The target is a bacterial toxin 44 domain-containing protein from Pseudomonas: MPVPKNPPGVSVESNMREAQSKKNFFSKGGTSFLFSWFYTKVRNRGAWDYKQQGGDYEAFGNLNYGACGTAAGISAEVLLRGAGWAQVRAGTGKPEYGSWWFNAPYGDDPRDQQWIKKGIEYAKFLGY

The starting design is an antibody Fv: VH: QVQLVQSGAEVKKPGSSVKVSCKASGYTFTSYLIHWVRQAPGQGLEWIGVIDPKNGETAYNQKFKGRATITADKSTSTAYMELSSLRSEDTAVYYCARLDVGIWEFDDLIDVWGQGTLVTVSS VL: QIQLTQSPSSLSASVGDRVTITCSASSSVDSLYWYQQKPGKAPKAWIYKASNLASGVPSRFSGSGSGTDYTLTISSLQPEDFATYYCQQNQGGTITFGGGTKVEIK

Here is the predicted structure of the unmutated complex.
Amino acid sequence: MPVPKNPPGVSVESNMREAQSKKNFFSKGGTSFLFSWFYTKVRNRGAWDYKQQGGDYEAFGNLNYGACGTAAGISAEVLLRGAGWAQVRAGTGKPEYGSWWFNAPYGDDPRDQQWIKKGIEYAKFLGY
Amino acid sequence: QVQLVQSGAEVKKPGSSVKVSCKASGYTFTSYLIHWVRQAPGQGLEWIGVIDPKNGETAYNQKFKGRATITADKSTSTAYMELSSLRSEDTAVYYCARLDVGIWEFDDLIDVWGQGTLVTVSS
Amino acid sequence: QIQLTQSPSSLSASVGDRVTITCSASSSVDSLYWYQQKPGKAPKAWIYKASNLASGVPSRFSGSGSGTDYTLTISSLQPEDFATYYCQQNQGGTITFGGGTKVEIK
Repeated sequence: MPVPKNPPGVSVESNMREAQSKKNFFSKGGTSFLFSWFYTKVRNRGAWDYKQQGGDYEAFGNLNYGACGTAAGISAEVLLRGAGWAQVRAGTGKPEYGSWWFNAPYGDDPRDQQWIKKGIEYAKFLGY
Repeated sequence: QVQLVQSGAEVKKPGSSVKVSCKASGYTFTSYLIHWVRQAPGQGLEWIGVIDPKNGETAYNQKFKGRATITADKSTSTAYMELSSLRSEDTAVYYCARLDVGIWEFDDLIDVWGQGTLVTVSS
Repeated sequence: QIQLTQSPSSLSASVGDRVTITCSASSSVDSLYWYQQKPGKAPKAWIYKASNLASGVPSRFSGSGSGTDYTLTISSLQPEDFATYYCQQNQGGTITFGGGTKVEIK
């Protein structure tokens, strides 16, 4: 499968190491601190919202979200539903995408969901 | 103020159906899910199902699938739960609830519950 | 579906006691919620996402846990804390509640 174009100087592997380090750092504080940190990175205009650097980076952004979320110890269910939740909050959801609570694609664009799944699988392949 | 106001108590015979209403006010009805939960006398909470009022999508506790039907009317901001083929063990208080269980945000969790509707099933 | 087992099902305690309630899930869940319910009233959200207190919940309450094992703790029980506490999970888009723990005055 083609690897999506990444921004100059950015690697998903470096971001995954950062995410794993935050998992370890927040391990005693419960999931709330970890989820808050991760959301701050990936939300609209966060440091890992790579679509803002150019539309060609949207696929990389979705791959990075899935891979880094997995490296942070966040389950696939939370990552996939959470993308749909965020899409609805941003006002970019479509009725044919459904709702984040129910079935895939959880209110998210199916193409974005595919890249998120590839990121999840990549992180798992690397042992995260 | 956000409110969920339910229809009044009902007494039903076994084998009949009941339809409980839940009228929402004080917020945008189509922006939040509505859950239905029941509680038999002296017993715990039991989830029945959920509806997204925006598109009518539903999910049910498998125990009630085939007997429970959850609907919503956007024009009146009202959700409904209908339970058919009633038995004595369906005697319970039935609640509608807006449960804000967002994924990422940690804003104040504000759950809103209806006042409950007692449904008594007796022969 | 994921079953939640609360322990104990009931307890008697005195004002000032430290109380711990457990909730075990039959498989791992991403988030766990606690509700307080007093007789004749609807439940109220008490703790969300394992450890976050809902608005207005006194700081003597705390929650902890991850995966399958979760606890709710009251550091110094007060008269208004006598209630039934339920855990709740929403994994997979379906909700289950624990059987409840009734906290009674000794």

Numbering runs sequentially along each chain, not by an antibody scheme. All structures and outcomes here come from computational prediction, with nothing measured in an assay.

CDR-H3 lies against the target's helices. There, heavy-chain Trp104 sits among target Phe35, Phe38, Tyr39, Tyr65, Ile74, Val78, Gly82 and Trp85, flanked by heavy-chain Ile103, Glu105 and Phe106. A target loop presents Trp101 to both chains and Phe102 to CDR-H2. The light chain adds hydrogen bonds to target Ser32, Ser75 and Glu77. Each variant is compared with the parent sequence, the best design up to that point.

## Variant 1

Heavy-chain p.Asn55Arg and p.Glu57Arg accompany light-chain p.Gly93Ser. Asn55 has no stable contact, Glu57 rests on target Phe102, and the Gly93 backbone hydrogen-bonds to target Trp101. The combination is predicted to impair binding. No reliable pose emerges, so the cause remains unresolved.

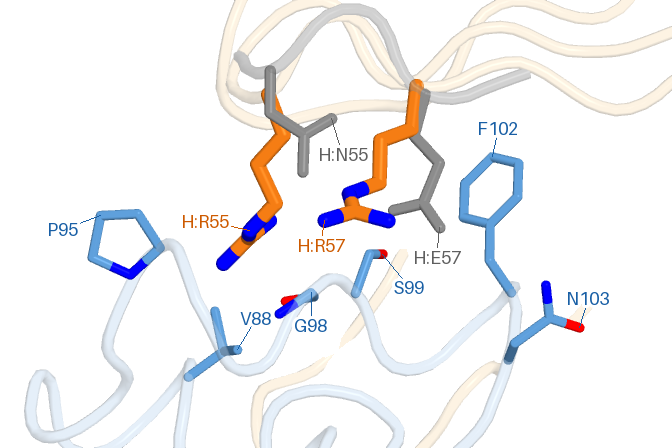
Heavy-chain p.Glu57Arg and p.Asn55Arg are overlaid on the parent pose near target Ser99 and Phe102, with old side chains gray, new ones orange and target residues blue. The close-ups each come from a single predicted structure, whose polar contacts are dashed; a bond that most other predictions lack is treated as absent in the text.

## Variant 2

The heavy chain takes p.Ile103Tyr, p.Trp104Ile and p.Glu105Leu. Ile103 touches target Gly82, Trp85 and Trp100, Trp104 fills the aromatic pocket, and Glu105 meets target Trp85 and Arg89. Predicted binding is severely impaired, and the complex cannot be modelled with confidence. Removing the large indole plausibly costs packing, although its effect is not isolated.

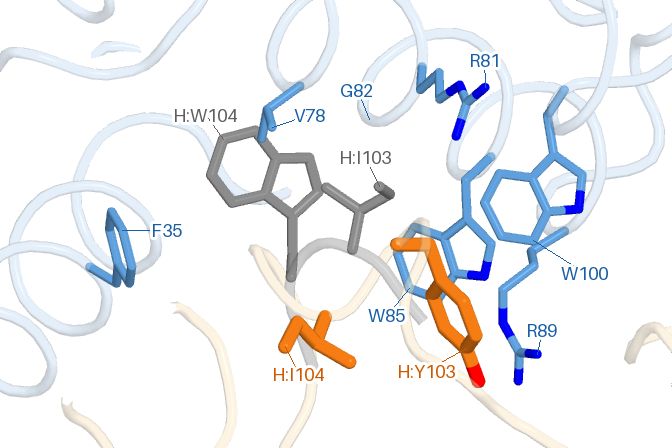
Heavy-chain p.Trp104Ile and p.Ile103Tyr appear with target Phe35, Val78, Trp85 and Trp100.

## Variant 3

Heavy-chain p.Glu105Asp shortens a side chain that lies against target Trp85 and forms a salt bridge with target Arg89. This is predicted to impair binding greatly. A shorter reach may matter in this version of CDR-H3, but there is no dependable pose to support that explanation.

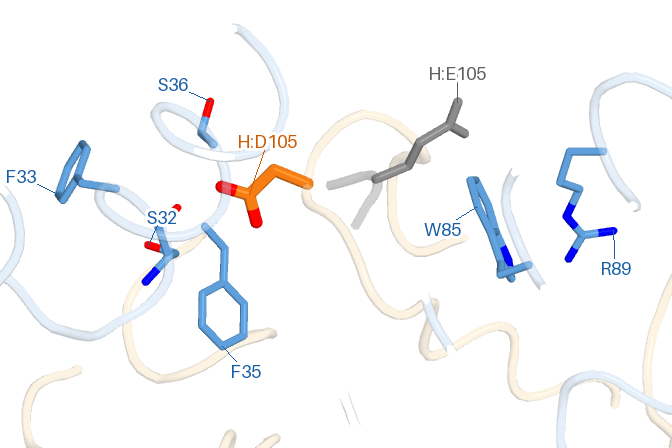
Heavy-chain p.Glu105Asp is shown near target Trp85 and Arg89.

## Variant 4

Heavy-chain p.Ile103Val joins light-chain p.Gly93Ser and p.Ile95Pro. Ile103 contacts target Gly82, Trp85 and Trp100, while both light-chain residues engage target Trp101. Together, the substitutions are predicted to impair binding sharply. The antibody's placement is uncertain, and with two contact regions altered, no single substitution can be blamed.

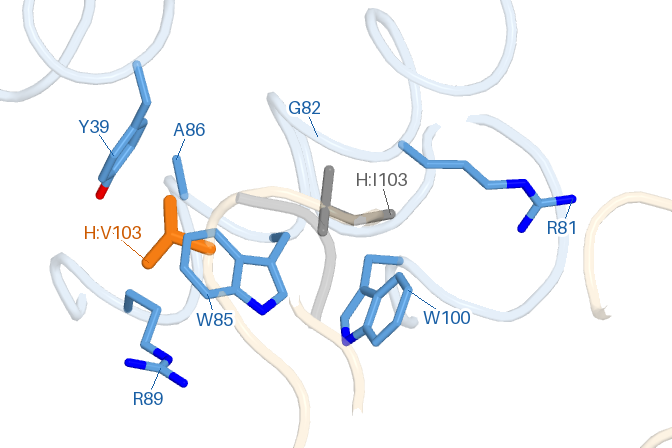
Heavy-chain p.Ile103Val is superimposed on the parent pose beside target Gly82, Trp85 and Trp100.

## Variant 5

Heavy-chain p.Ile103Pro replaces the branched side chain facing target Gly82, Trp85 and Trp100 with a ring. It is predicted to improve binding greatly, and this variant becomes the parent sequence.

Proline keeps those contacts and adds target Arg81. Heavy-chain Trp104 trades a hydrogen bond to the target Gly82 backbone for one to target Tyr65, and heavy-chain Phe106 reaches target Tyr39. Proline restricts backbone rotation, so it may hold CDR-H3 in a shape that seats its aromatic neighbors better.

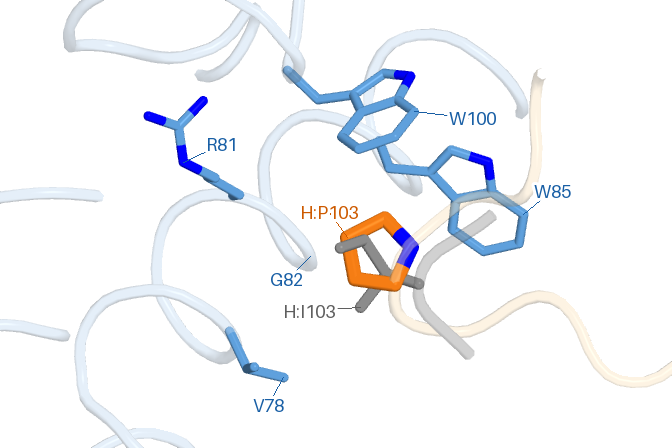
Heavy-chain p.Ile103Pro is drawn with target Arg81, Gly82, Trp85 and Trp100.

## Variant 6

Light-chain p.Gly93Thr adds a side chain where the backbone hydrogen-bonds to target Trp101. The prediction is impaired binding. Threonine retains the bond and touches target Trp101 and Phe102. CDR-H1 also gains contacts, while heavy-chain Asp52 loses target Phe102. These changes do not clearly explain the result, though a branched residue may strain a turn suited to glycine.

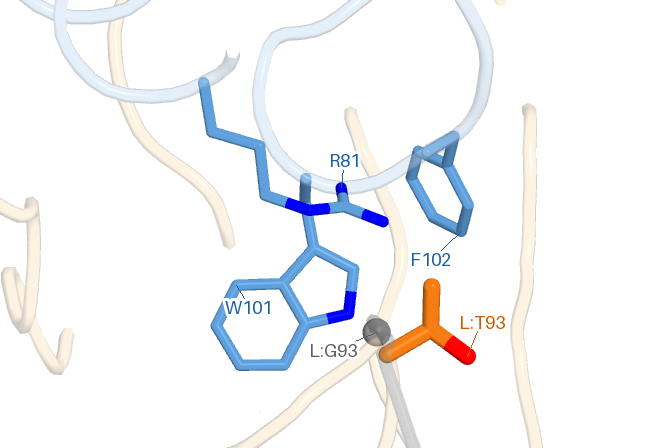
Light-chain p.Gly93Thr appears beside target Trp101 and Phe102.

## Variant 7

Heavy-chain p.Pro103His changes the residue nestled against target Arg81, Gly82, Trp85 and Trp100. Modelled binding is heavily impaired, with no trustworthy pose. Histidine lacks proline's backbone constraint and may also be too bulky this close to the helix.

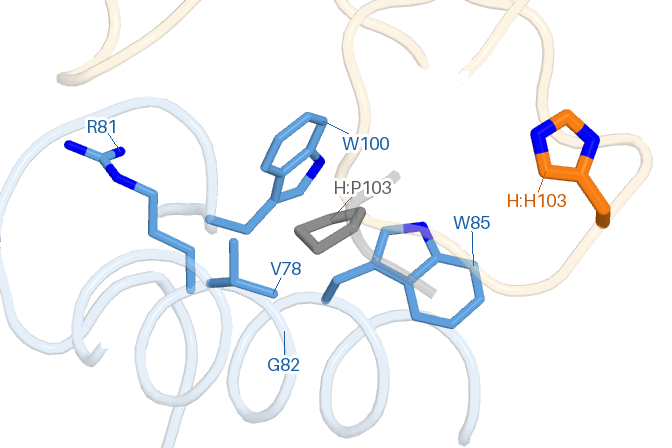
Heavy-chain p.Pro103His is overlaid on the parent pose among target Arg81, Gly82, Trp85 and Trp100.

## Variant 8

Heavy-chain p.Glu105Asp is now tested alongside Pro103, with the glutamate again contacting target Trp85 and Arg89. Predicted binding is essentially unchanged, and the parent sequence stays. Aspartate keeps the Trp85 contact but loses the salt bridge, which therefore seems dispensable here. The contrast with variant 3 suggests that proline makes the loop more tolerant of this substitution.

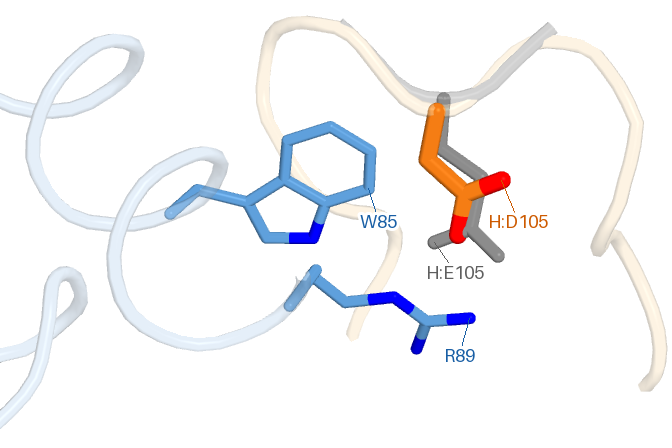
Heavy-chain p.Glu105Asp is drawn with target Trp85 and Arg89.

## Variant 9

Heavy-chain p.Val101Asp and p.Glu105Asp come with light-chain p.Asn52Ile. Val101 only grazes target Trp100, Glu105 meets target Trp85 and Arg89, and Asn52 hydrogen-bonds to target Ser32. The set is predicted to improve binding, and all three substitutions are carried forward.

Heavy-chain Asp101 now lies against target Trp100, and heavy-chain Asp105 retains only target Trp85. Light-chain Ile52 touches target Ser32 without the hydrogen bond. Since p.Glu105Asp alone is neutral in this background, the gain probably involves one or both of the other substitutions.

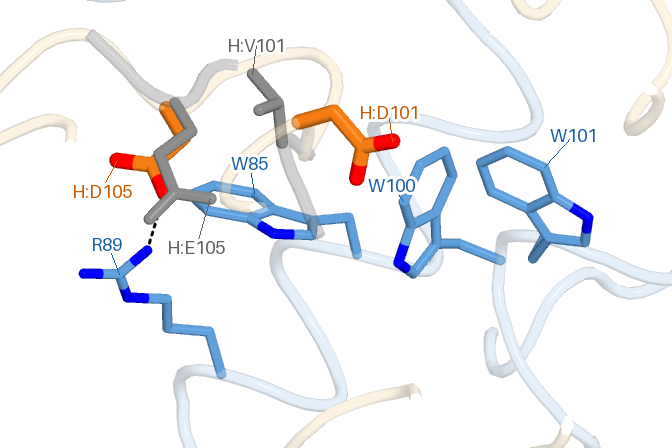
Heavy-chain p.Glu105Asp and p.Val101Asp appear with target Trp85, Arg89, Trp100 and Trp101.

## Variant 10

Light-chain p.Ser31Phe enlarges a CDR-L1 residue that has no consistent target contact. Predicted binding improves, and the substitution enters the parent sequence. The new ring meets target Phe35 and Val78, which also border heavy-chain Trp104. It likely extends that hydrophobic patch over surface that serine cannot cover.

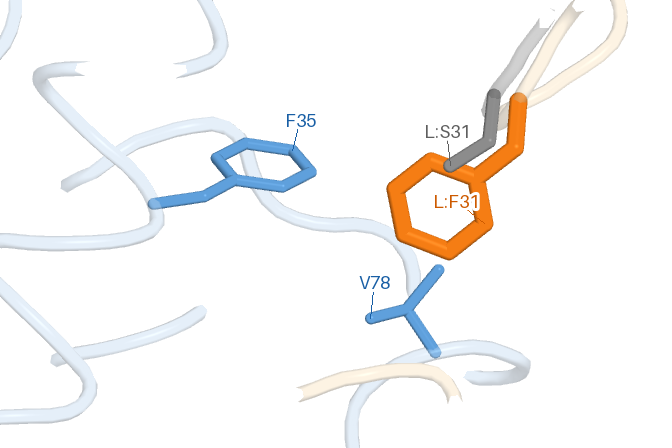
Light-chain p.Ser31Phe is shown beside target Phe35 and Val78.

## Variant 11

Heavy-chain p.Leu33Thr and p.Phe106Ser are combined with light-chain p.Ile52Ser. Leu33 touches target Trp100 and Trp101, Phe106 covers target Phe35, Ser36 and Tyr39, and Ile52 meets target Ser32. These substitutions are predicted to impair binding severely.

The threonine merely brushes target Trp101 and Phe102, and neither serine holds a contact. Among other losses, heavy-chain Trp104 gives up its bond to target Tyr65. Small polar residues probably leave too little nonpolar packing, but their individual costs cannot be separated.

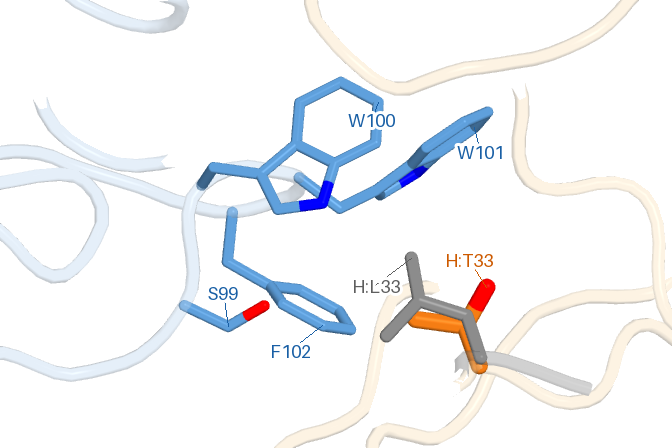
Heavy-chain p.Leu33Thr is drawn near target Trp100, Trp101 and Phe102.

## Variant 12

Heavy-chain p.Phe106Trp enlarges the ring lying across target Phe35, Ser36 and Tyr39. The change is predicted to impair binding. Tryptophan keeps the latter two contacts but loses Phe35, and heavy-chain Asp101 parts from target Trp100. The larger ring may nudge CDR-H3 out of its close fit.

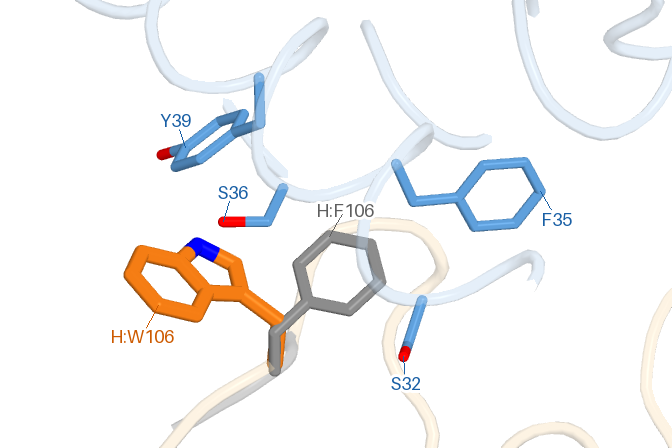
Heavy-chain p.Phe106Trp appears with target Phe35, Ser36 and Tyr39.

## Variant 13

Light-chain p.Asp30Glu lengthens an acid that hydrogen-bonds to target Ser75, touches target Val78 and sits near the like-charged target Glu77. Binding is predicted to be impaired.

Glutamate retains target Ser75 and Val78, adding target Phe35 and a bond to the Ser75 backbone. However, light-chain Gln91 loses its hydrogen bond to target Glu77, and light-chain Ile52 leaves target Ser32. The local gains may come at the expense of the light chain's overall seating.

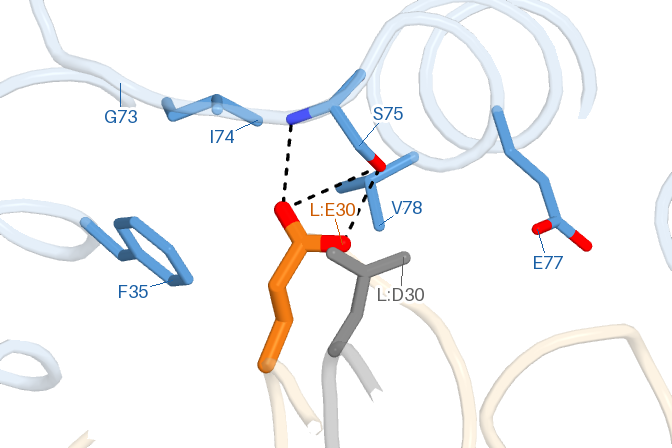
Light-chain p.Asp30Glu is shown with target Phe35, Ser75, Glu77 and Val78.

## Variant 14

Heavy-chain p.Gly102Met puts a long side chain where glycine only skims target Trp85 and Trp100. A large impairment of binding is predicted. Methionine settles against both tryptophans, so the contacts do not account for the result. Glycine may allow a loop conformation that methionine disfavors.

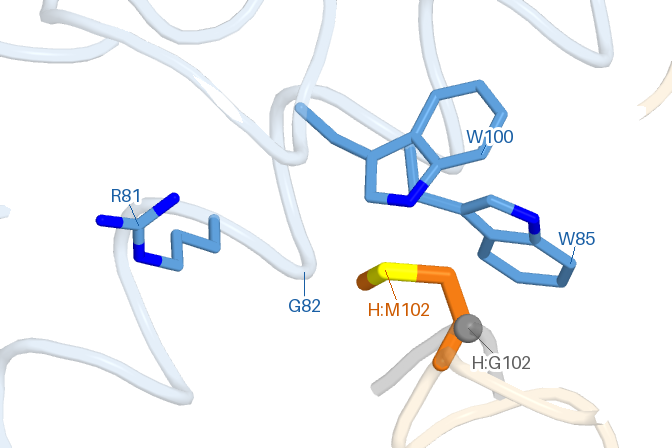
Heavy-chain p.Gly102Met is drawn beside target Trp85 and Trp100.

## The resulting design

The best design is variant 10: VH: QVQLVQSGAEVKKPGSSVKVSCKASGYTFTSYLIHWVRQAPGQGLEWIGVIDPKNGETAYNQKFKGRATITADKSTSTAYMELSSLRSEDTAVYYCARLDDGPWDFDDLIDVWGQGTLVTVSS VL: QIQLTQSPSSLSASVGDRVTITCSASSSVDFLYWYQQKPGKAPKAWIYKASILASGVPSRFSGSGSGTDYTLTISSLQPEDFATYYCQQNQGGTITFGGGTKVEIK

It carries heavy-chain p.Val101Asp, p.Ile103Pro and p.Glu105Asp with light-chain p.Ser31Phe and p.Asn52Ile. Together they are predicted to improve binding greatly over the starting design, and the interface is modelled with confidence.

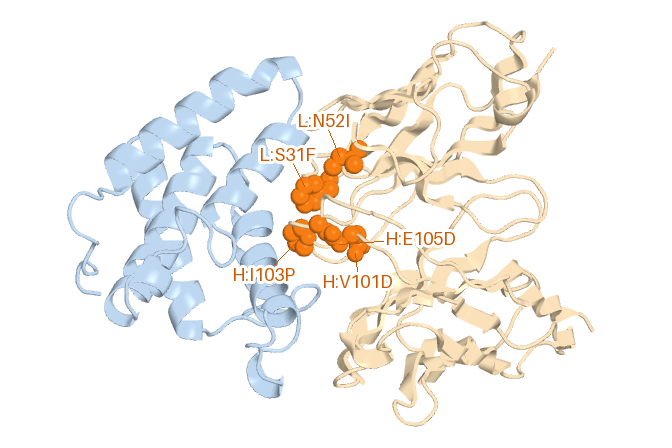
The whole final complex shows the target in pale blue, the binder in pale orange and side chains that differ from the start as orange spheres.

## What the target wants

Against the target helices, the predictions favor heavy-chain Gly102 and Pro103 followed by aromatic Trp104 and Phe106. Proline gives the clearest single gain, whereas the case for Trp104 rests mainly on its extensive contacts. With proline present, either acid serves at heavy-chain position 105. Light-chain Phe31 usefully covers target Phe35 and Val78, while heavy-chain Asp101 and light-chain Ile52 are supported only as part of a combination.

Around target Trp101 and Phe102, the favored design keeps nonpolar heavy-chain Leu33 and Val50 and light-chain Ile95, along with light-chain Gly93. Light-chain Asp30 and Gln91 supply hydrogen bonds to target Ser75 and Glu77.

The predictions argue against adding bulk at heavy-chain positions 102, 103 and 106 or light-chain positions 30 and 93, even when it creates contacts. They also disfavor replacing several hydrophobic contact residues at once with small polar ones.